Mutating a nanobody against a gamma-butyrobetaine hydroxylase-like domain

The target was a gamma-butyrobetaine hydroxylase-like N-terminal domain-containing protein from Ignavibacteria: MLPITIKVKEGKFLFVEWDDKTTNAIKLKNLRHFCPCASCKSDREQYSKSYIPIFNDDQVTLSDIEVIGHYAVKIIWKDGHAAGIYEFGFLKQLSDKNQK

The starting binder was a nanobody, numbered here sequentially along its chain: QVQLVETGGGLVQAGGSLRLSCAASGSSSSSDDMGWFRQAPGKEREFVATIAWRGGTTYYADSVKGRFTISRDNGKNMVYLQMHSLKPEDTAIYYCAAFVYRKDSDPILSMYWGQGTQVTVSS

The site comprised two stretches of the target, Leu2 to Glu10 and Leu62 to Tyr71, both largely strand. The binder's CDR3 loop made backbone hydrogen bonds with the first and reached across to target Ile65, Glu66 and Val67. CDR2 met target Ile68 and Gly69, while framework residues Phe37 and Phe47 touched target Leu2 and His70, respectively.

All structures were computed, and every effect came from comparing predicted interfaces, with nothing measured. Each trial mutated the template, the best binder so far.

Trial 1 made Phe99Tyr + Tyr101Leu in CDR3. Phe99 had rested against target Val67, while Tyr101 had touched target Ile65 and Glu66 and hydrogen-bonded to the Val67 backbone. The interface was predicted to become far stronger, and this variant became the template. Tyr99 kept the Val67 contact and added a hydrogen bond to the target Pro3 backbone. Leu101 only grazed the target, but binder Asp33, Arg54 and Pro107 gained contacts. The added hydroxyl and the room freed at 101 may both have helped.

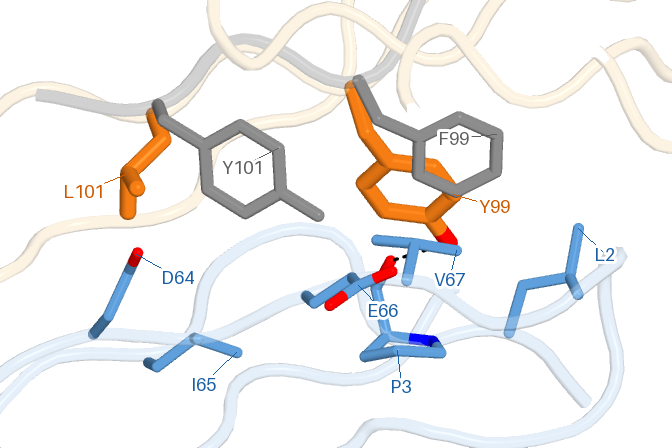
Phe99Tyr + Tyr101Leu near target Pro3, Ile65, Glu66 and Val67, with old side chains gray, new ones orange and target residues blue. Dashes in these pictures mark polar contacts in a single prediction; the discussion ignores those that don't recur across predictions.

Trial 2 made Tyr99Met + Pro107His. Tyr99 had bridged target Pro3 and Val67, and Pro107, also in CDR3, had lain against target Leu62 and Ile65. The changes sharply decreased predicted affinity, and the binder could not be placed reliably. Methionine lacks the hydroxyl, and histidine may have been too polar for its neighbours.

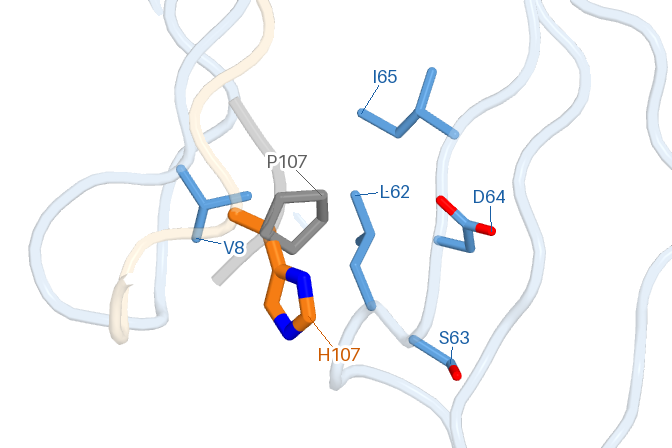
Pro107His near target Leu62 and Ile65.

Trial 3 made Thr50Asn + Tyr59Ser in CDR2. Thr50 had brushed target Gly69 and His70, and Tyr59 had covered target Gly69 and Tyr71. The variant probably bound worse, according to the prediction. Neither new residue held a contact, and binder Arg54 lost its salt bridge to target Asp64. Smaller or more polar side chains plausibly left this loop uncovered.

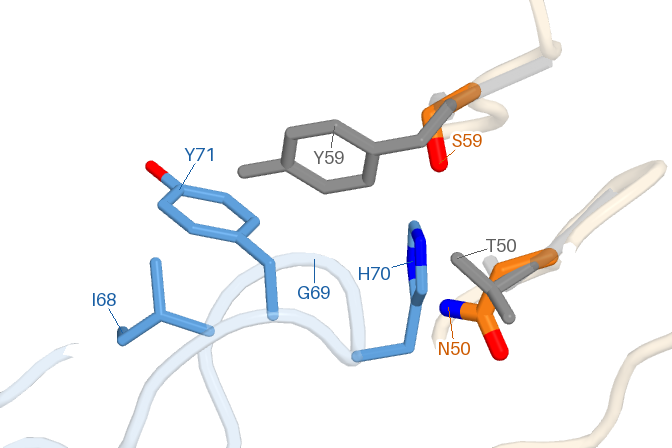
Thr50Asn + Tyr59Ser near target Gly69, His70 and Tyr71.

Trial 4 made Asp106Ile + Leu109Val in CDR3. Asp106 had touched target Val8. Leu109 had paired its backbone with target Ile6 and set its side chain against Ile6 and Val67. All told, the variant was predicted to bind far more weakly, with no dependable binding arrangement. Valine may have been too short to span those residues, though Ile106 could share the blame.

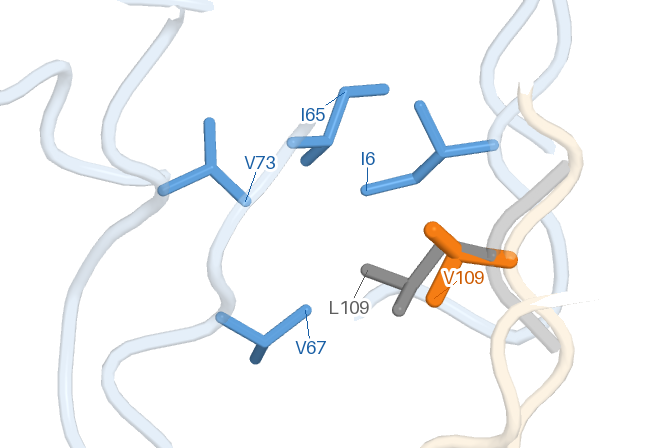
Leu109Val near target Ile6, Ile65 and Val67.

Trial 5 made Lys103Thr in CDR3, where the lysine had lightly touched target Ser63 and Asp64. Scoring suggested poorer predicted binding. Thr103 made no lasting contact, and binder Asp33 lost target Val67. Even a loosely held positive charge probably helped beside the acidic Asp64.

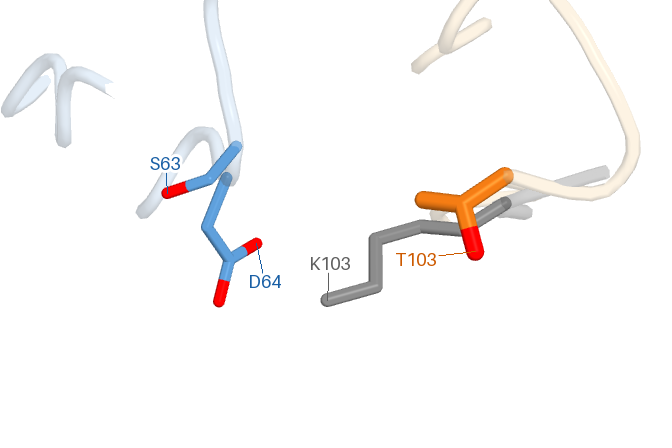
Lys103Thr near target Ser63 and Asp64.

Trial 6 made Ser110Val in CDR3, where the serine had skimmed target Ile4 and Thr5. Under this mutation, modelled binding was worse. Val110 met Thr5, but binder Pro107 moved from target Leu62 and Ile65 to Thr5 and Lys7, and binder Asp106 left target Val8. The branched side chain seemed to shift the loop, sacrificing hydrophobic contacts.

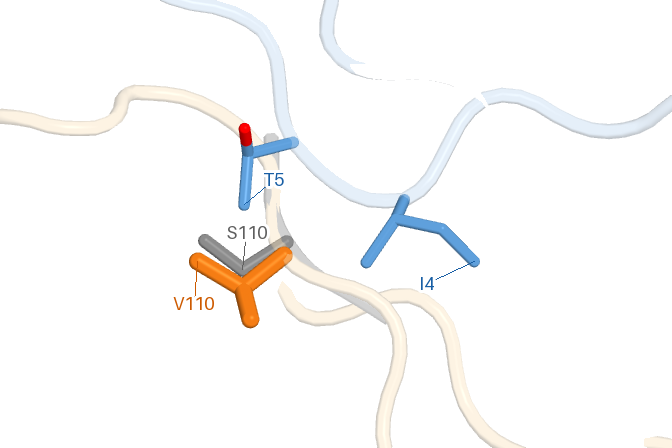
Ser110Val near target Ile4 and Thr5.

Trial 7 made Thr50Leu, replacing a residue in faint contact with target Gly69 and His70. The interface was predicted to be neither stronger nor weaker, so the template stayed. Leu50 settled against Gly69 while binder Asp33 lost target Val67, perhaps an even trade.

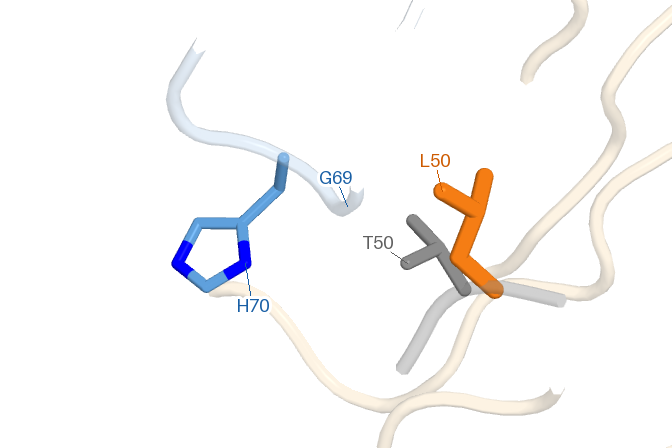
Thr50Leu near target Gly69 and His70.

Trial 8 made Arg54Thr + Tyr99Asp + Asp106Trp + Leu109Thr. Arg54, in CDR2, had formed salt bridges with target Asp64 and Glu66. The other three had touched target Pro3, Ile6, Val8 and Val67 between them. The changes greatly decreased predicted affinity and left the binder's position uncertain. Removing a complementary charge while putting polar groups against hydrophobic residues was probably costly, but no single cause could be isolated.

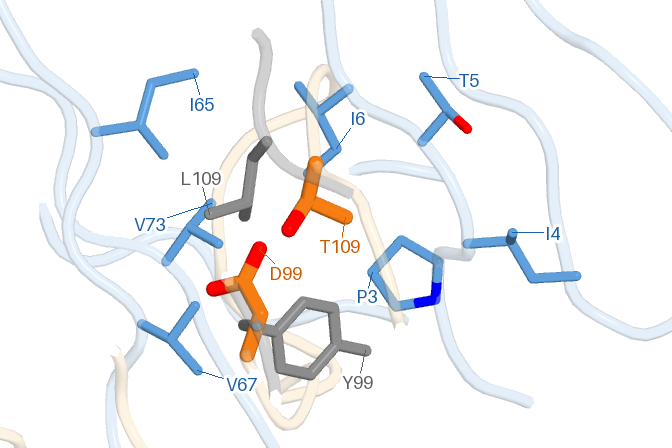
Tyr99Asp and Leu109Thr near target Pro3, Ile6 and Val67, with the variant overlaid on the template's pose.

Trial 9 made Asp33His + Ser110His. Asp33, in CDR1, had touched target Val67, and Ser110 had lain at the edge of target Ile4 and Thr5. The variant was predicted to bind about equally and was not kept. His33 hydrogen-bonded to the target Gly69 backbone, His110 to target Ile4 and Thr5, and binder Asp32 to the Val67 backbone. Binder Arg54 exchanged its salt bridge with target Glu66 for a bond to the Ile65 backbone, possibly offsetting the gains.

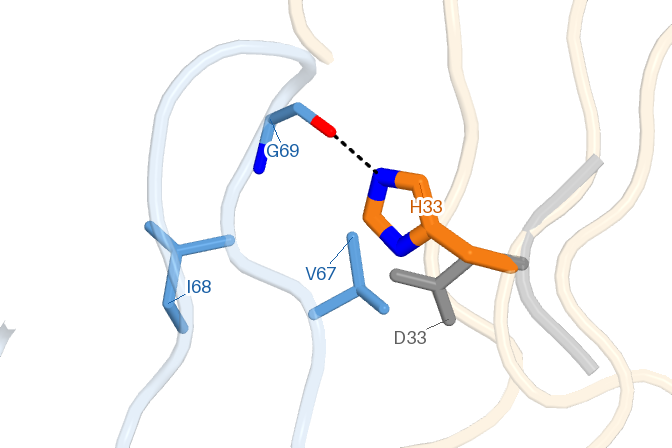
Asp33His near target Val67 and Gly69.

Trial 10 made Ser110Asn, again changing the residue that skimmed target Ile4 and Thr5. All told, the variant bound no differently in the prediction, and the template stood. Asn110 hydrogen-bonded to Thr5, but such a bond may merely replace one with water.

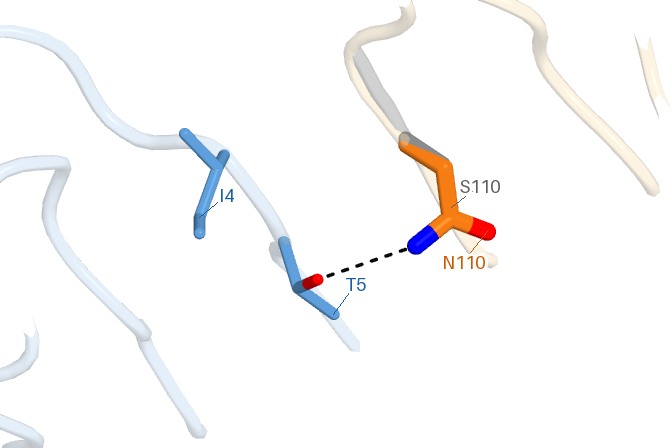
Ser110Asn near target Ile4 and Thr5.

Trial 11 made Pro107Trp + Leu109Ile + Ser110Ile + Met111Ile in CDR3. Pro107 had touched target Leu62 and Ile65, and residues 109 to 111 had run alongside target Ile4 to Ile6. Met111 had paired with the Ile4 backbone and also touched target Leu2. Scoring suggested far poorer predicted binding, and no trustworthy complex emerged. A bulky tryptophan and consecutive isoleucines may have been more than this segment could accommodate.

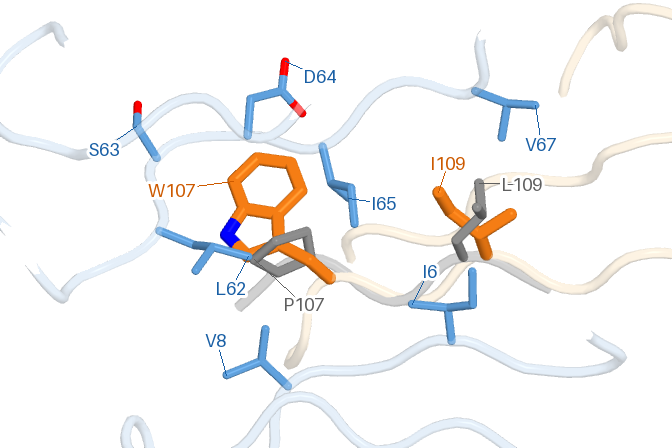
Pro107Trp and Leu109Ile near target Ile6, Leu62, Ile65 and Val67.

Trial 12 made Tyr59Asp + Leu109Trp. Tyr59 had covered target Gly69 and Tyr71, and Leu109 had contacted target Ile6 and Val67. Under these mutations, predicted binding was worse. Asp59 just brushed target His70. Trp109 spread to target Pro3 and Ile4, while binder Tyr99 lost its hydrogen bond to Pro3 and binder Arg54 its bridge to target Asp64. The large ring may have crowded Tyr99, and losing the ring at 59 may also have hurt.

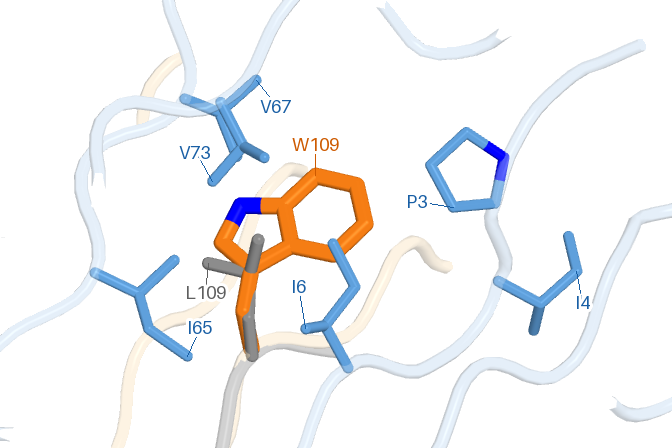
Leu109Trp near target Pro3, Ile4, Ile6 and Val67.

Trial 13 made Tyr59Gly + Leu101Met + Ile108Leu + Met111Ala. Tyr59 had lain over target Gly69 and Tyr71, and Leu101 had grazed target Asp64 and Ile65. Ile108 had touched target Lys7, and Met111 target Leu2 and Ile4. The interface was predicted to become far weaker, with no reliable placement of the binder. Glycine and alanine removed side-chain bulk from separate parts of the site, a likelier cause than the two conservative swaps.

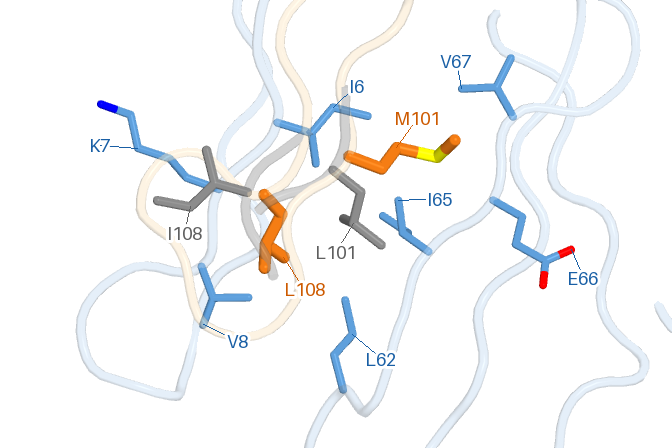
Leu101Met and Ile108Leu near target Lys7, Ile65 and Glu66.

Trial 14 made Arg54Asp, replacing the partner of target Asp64 and Glu66. The change decreased predicted affinity. Asp54 held no contact, and binder Asp33 lost target Val67. Reversing the charge presumably turned attraction to this acidic patch into repulsion.

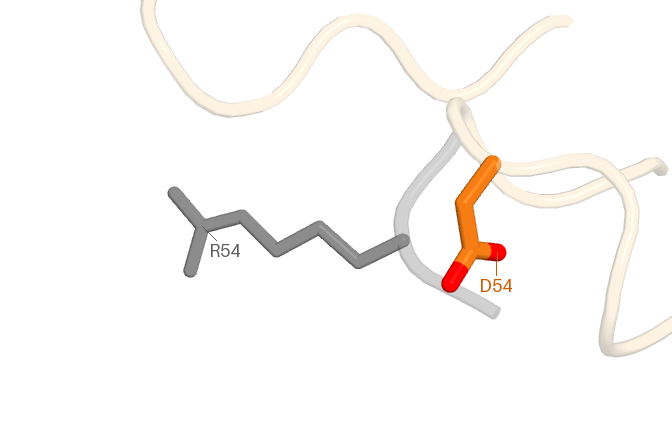
Arg54Asp, with the old binder overlaid on the new pose and no target residue near enough to draw.

Trial 15 made Pro107Leu + Ser110Arg. Pro107 had rested on target Leu62 and Ile65, and Ser110 had skimmed target Ile4 and Thr5. The variant probably bound better, by the prediction, and became the template. Leu107 touched target Leu62, Ser63 and Asp64 and formed a backbone hydrogen bond with target Val8, while Arg110 stayed marginal. Proline lacks a backbone NH, so replacing it plausibly extended the strand pairing, although neither mutation was tried alone.

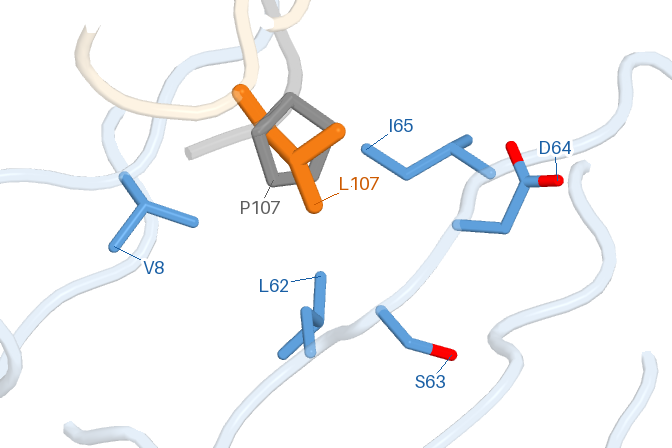
Pro107Leu near target Val8, Leu62, Ser63 and Asp64.

Trial 16 made Leu107Val + Leu109Ile. Leu107 had bonded to target Val8 and touched Leu62 to Asp64, while Leu109 had contacted target Ile6 and Val67. All told, the variant was predicted to bind far more weakly. Val107 lost those contacts and only grazed target Ile6 and Lys7. Ile109 kept its backbone bond but traded side-chain contact with Ile6 for target Ile65. Side chains that branch next to the backbone apparently fitted less well than the leucines.

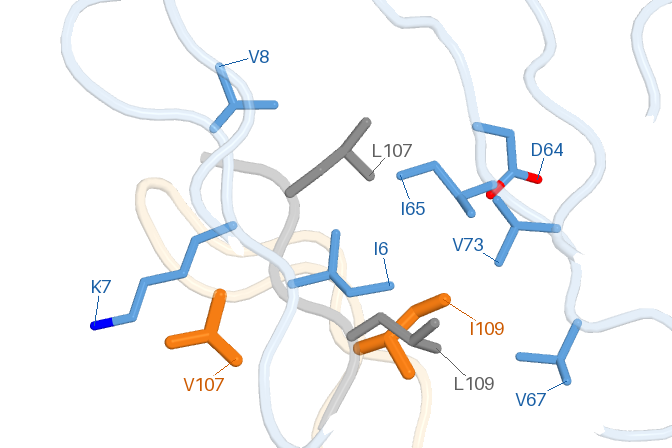
Leu107Val + Leu109Ile near target Ile6, Val8, Ile65 and Val67.

Trial 17 made Asp33Ser + Tyr59Ile + Leu101Phe + Leu109Tyr. Asp33 had touched target Val67, Tyr59 target Gly69 and Tyr71, and Leu109 target Ile6 and Val67. Leu101 had brushed target Asp64 and Ile65. Scoring suggested far poorer predicted binding. Ser33 held no contact, Ile59 kept only Tyr71, and Phe101 stayed peripheral. Tyr109 retained its backbone bond but turned its side chain to Ile65, and binder Lys103 lost a salt bridge to Asp64. Abandoning the hydrophobic contacts at 109 may have contributed.

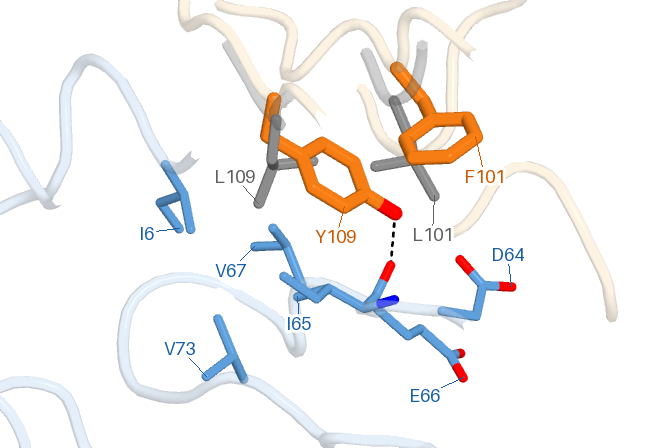
Leu101Phe and Leu109Tyr near target Ile6, Asp64, Ile65 and Val67.

Trial 18 made Asp33Ser alone, at the CDR1 position touching target Val67. Under this mutation, predicted binding was better, and the variant became the template. Ser33 kept the contact, and binder Asp32 gained a hydrogen bond to the Val67 backbone. A small neutral residue may have suited this hydrophobic neighbour, with the benefit masked by other mutations in trial 17.

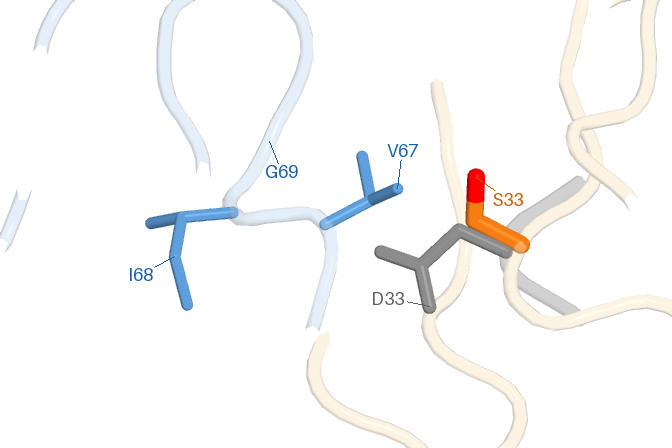
Asp33Ser near target Val67, Ile68 and Gly69.

Trial 19 made Ser29Leu + Ser31Ile + Ile108Thr + Met111Leu. The CDR1 serines had made no lasting contact, Ile108 had touched target Lys7, and Met111 had met target Leu2 and Ile4. The interface was predicted to become stronger, and the variant was kept. Leu29 and Ile31 stayed clear of the target, while Thr108 and Leu111 preserved the old contacts. Elsewhere, binder Thr50 gained target Gly69, Leu101 gained target Ile65, and Arg54 bridged to target Glu66, while Ser33 and Leu107 shed contacts. The contacts did not single out a cause.

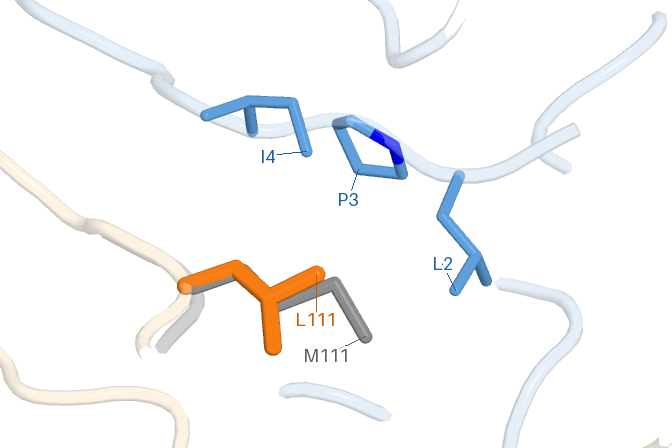
Met111Leu near target Leu2, Pro3 and Ile4.

That variant was the overall best, with a confidently modelled interface and far better predicted binding than the start. It carried the mutations of trials 1, 15, 18 and 19: QVQLVETGGGLVQAGGSLRLSCAASGSSLSIDSMGWFRQAPGKEREFVATIAWRGGTTYYADSVKGRFTISRDNGKNMVYLQMHSLKPEDTAIYYCAAYVLRKDSDLTLRLYWGQGTQVTVSS

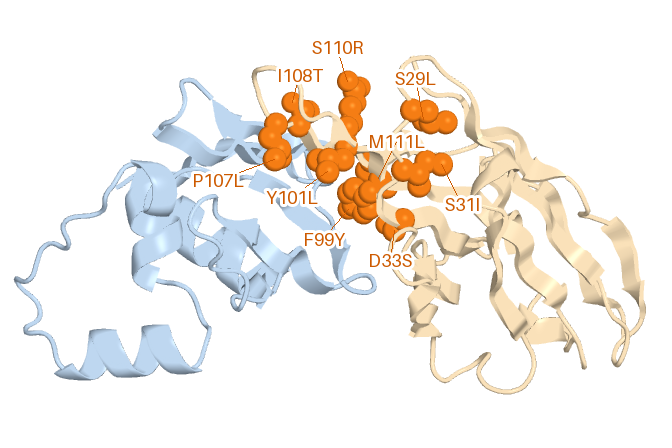
The final complex, with the target pale blue, the binder pale orange and side chains that differ from the start as orange spheres.

For this target, the predictions favored a CDR3 whose residues 107, 109 and 111 paired through their backbones with target Val8, Ile6 and Ile4, with leucine at all three in the best design. Every variant that replaced Leu109 did worse, though always alongside other mutations. The favored binder also had Tyr99 reaching target Pro3 and Val67, Leu101 beside target Ile65, Tyr59 over target Ile68 and Gly69, and a small neutral residue at 33. Positive side chains at 54 and 103 suited the acidic patch of target Asp64 and Glu66. Position 110 tolerated polar residues, though extra hydrogen bonds there brought no evident gain. The predictions argued against losing those positive charges, putting valine at 110, or making combinations that shrank Tyr59 or Met111 drastically or put beta-branched or aromatic side chains at 107 and 109.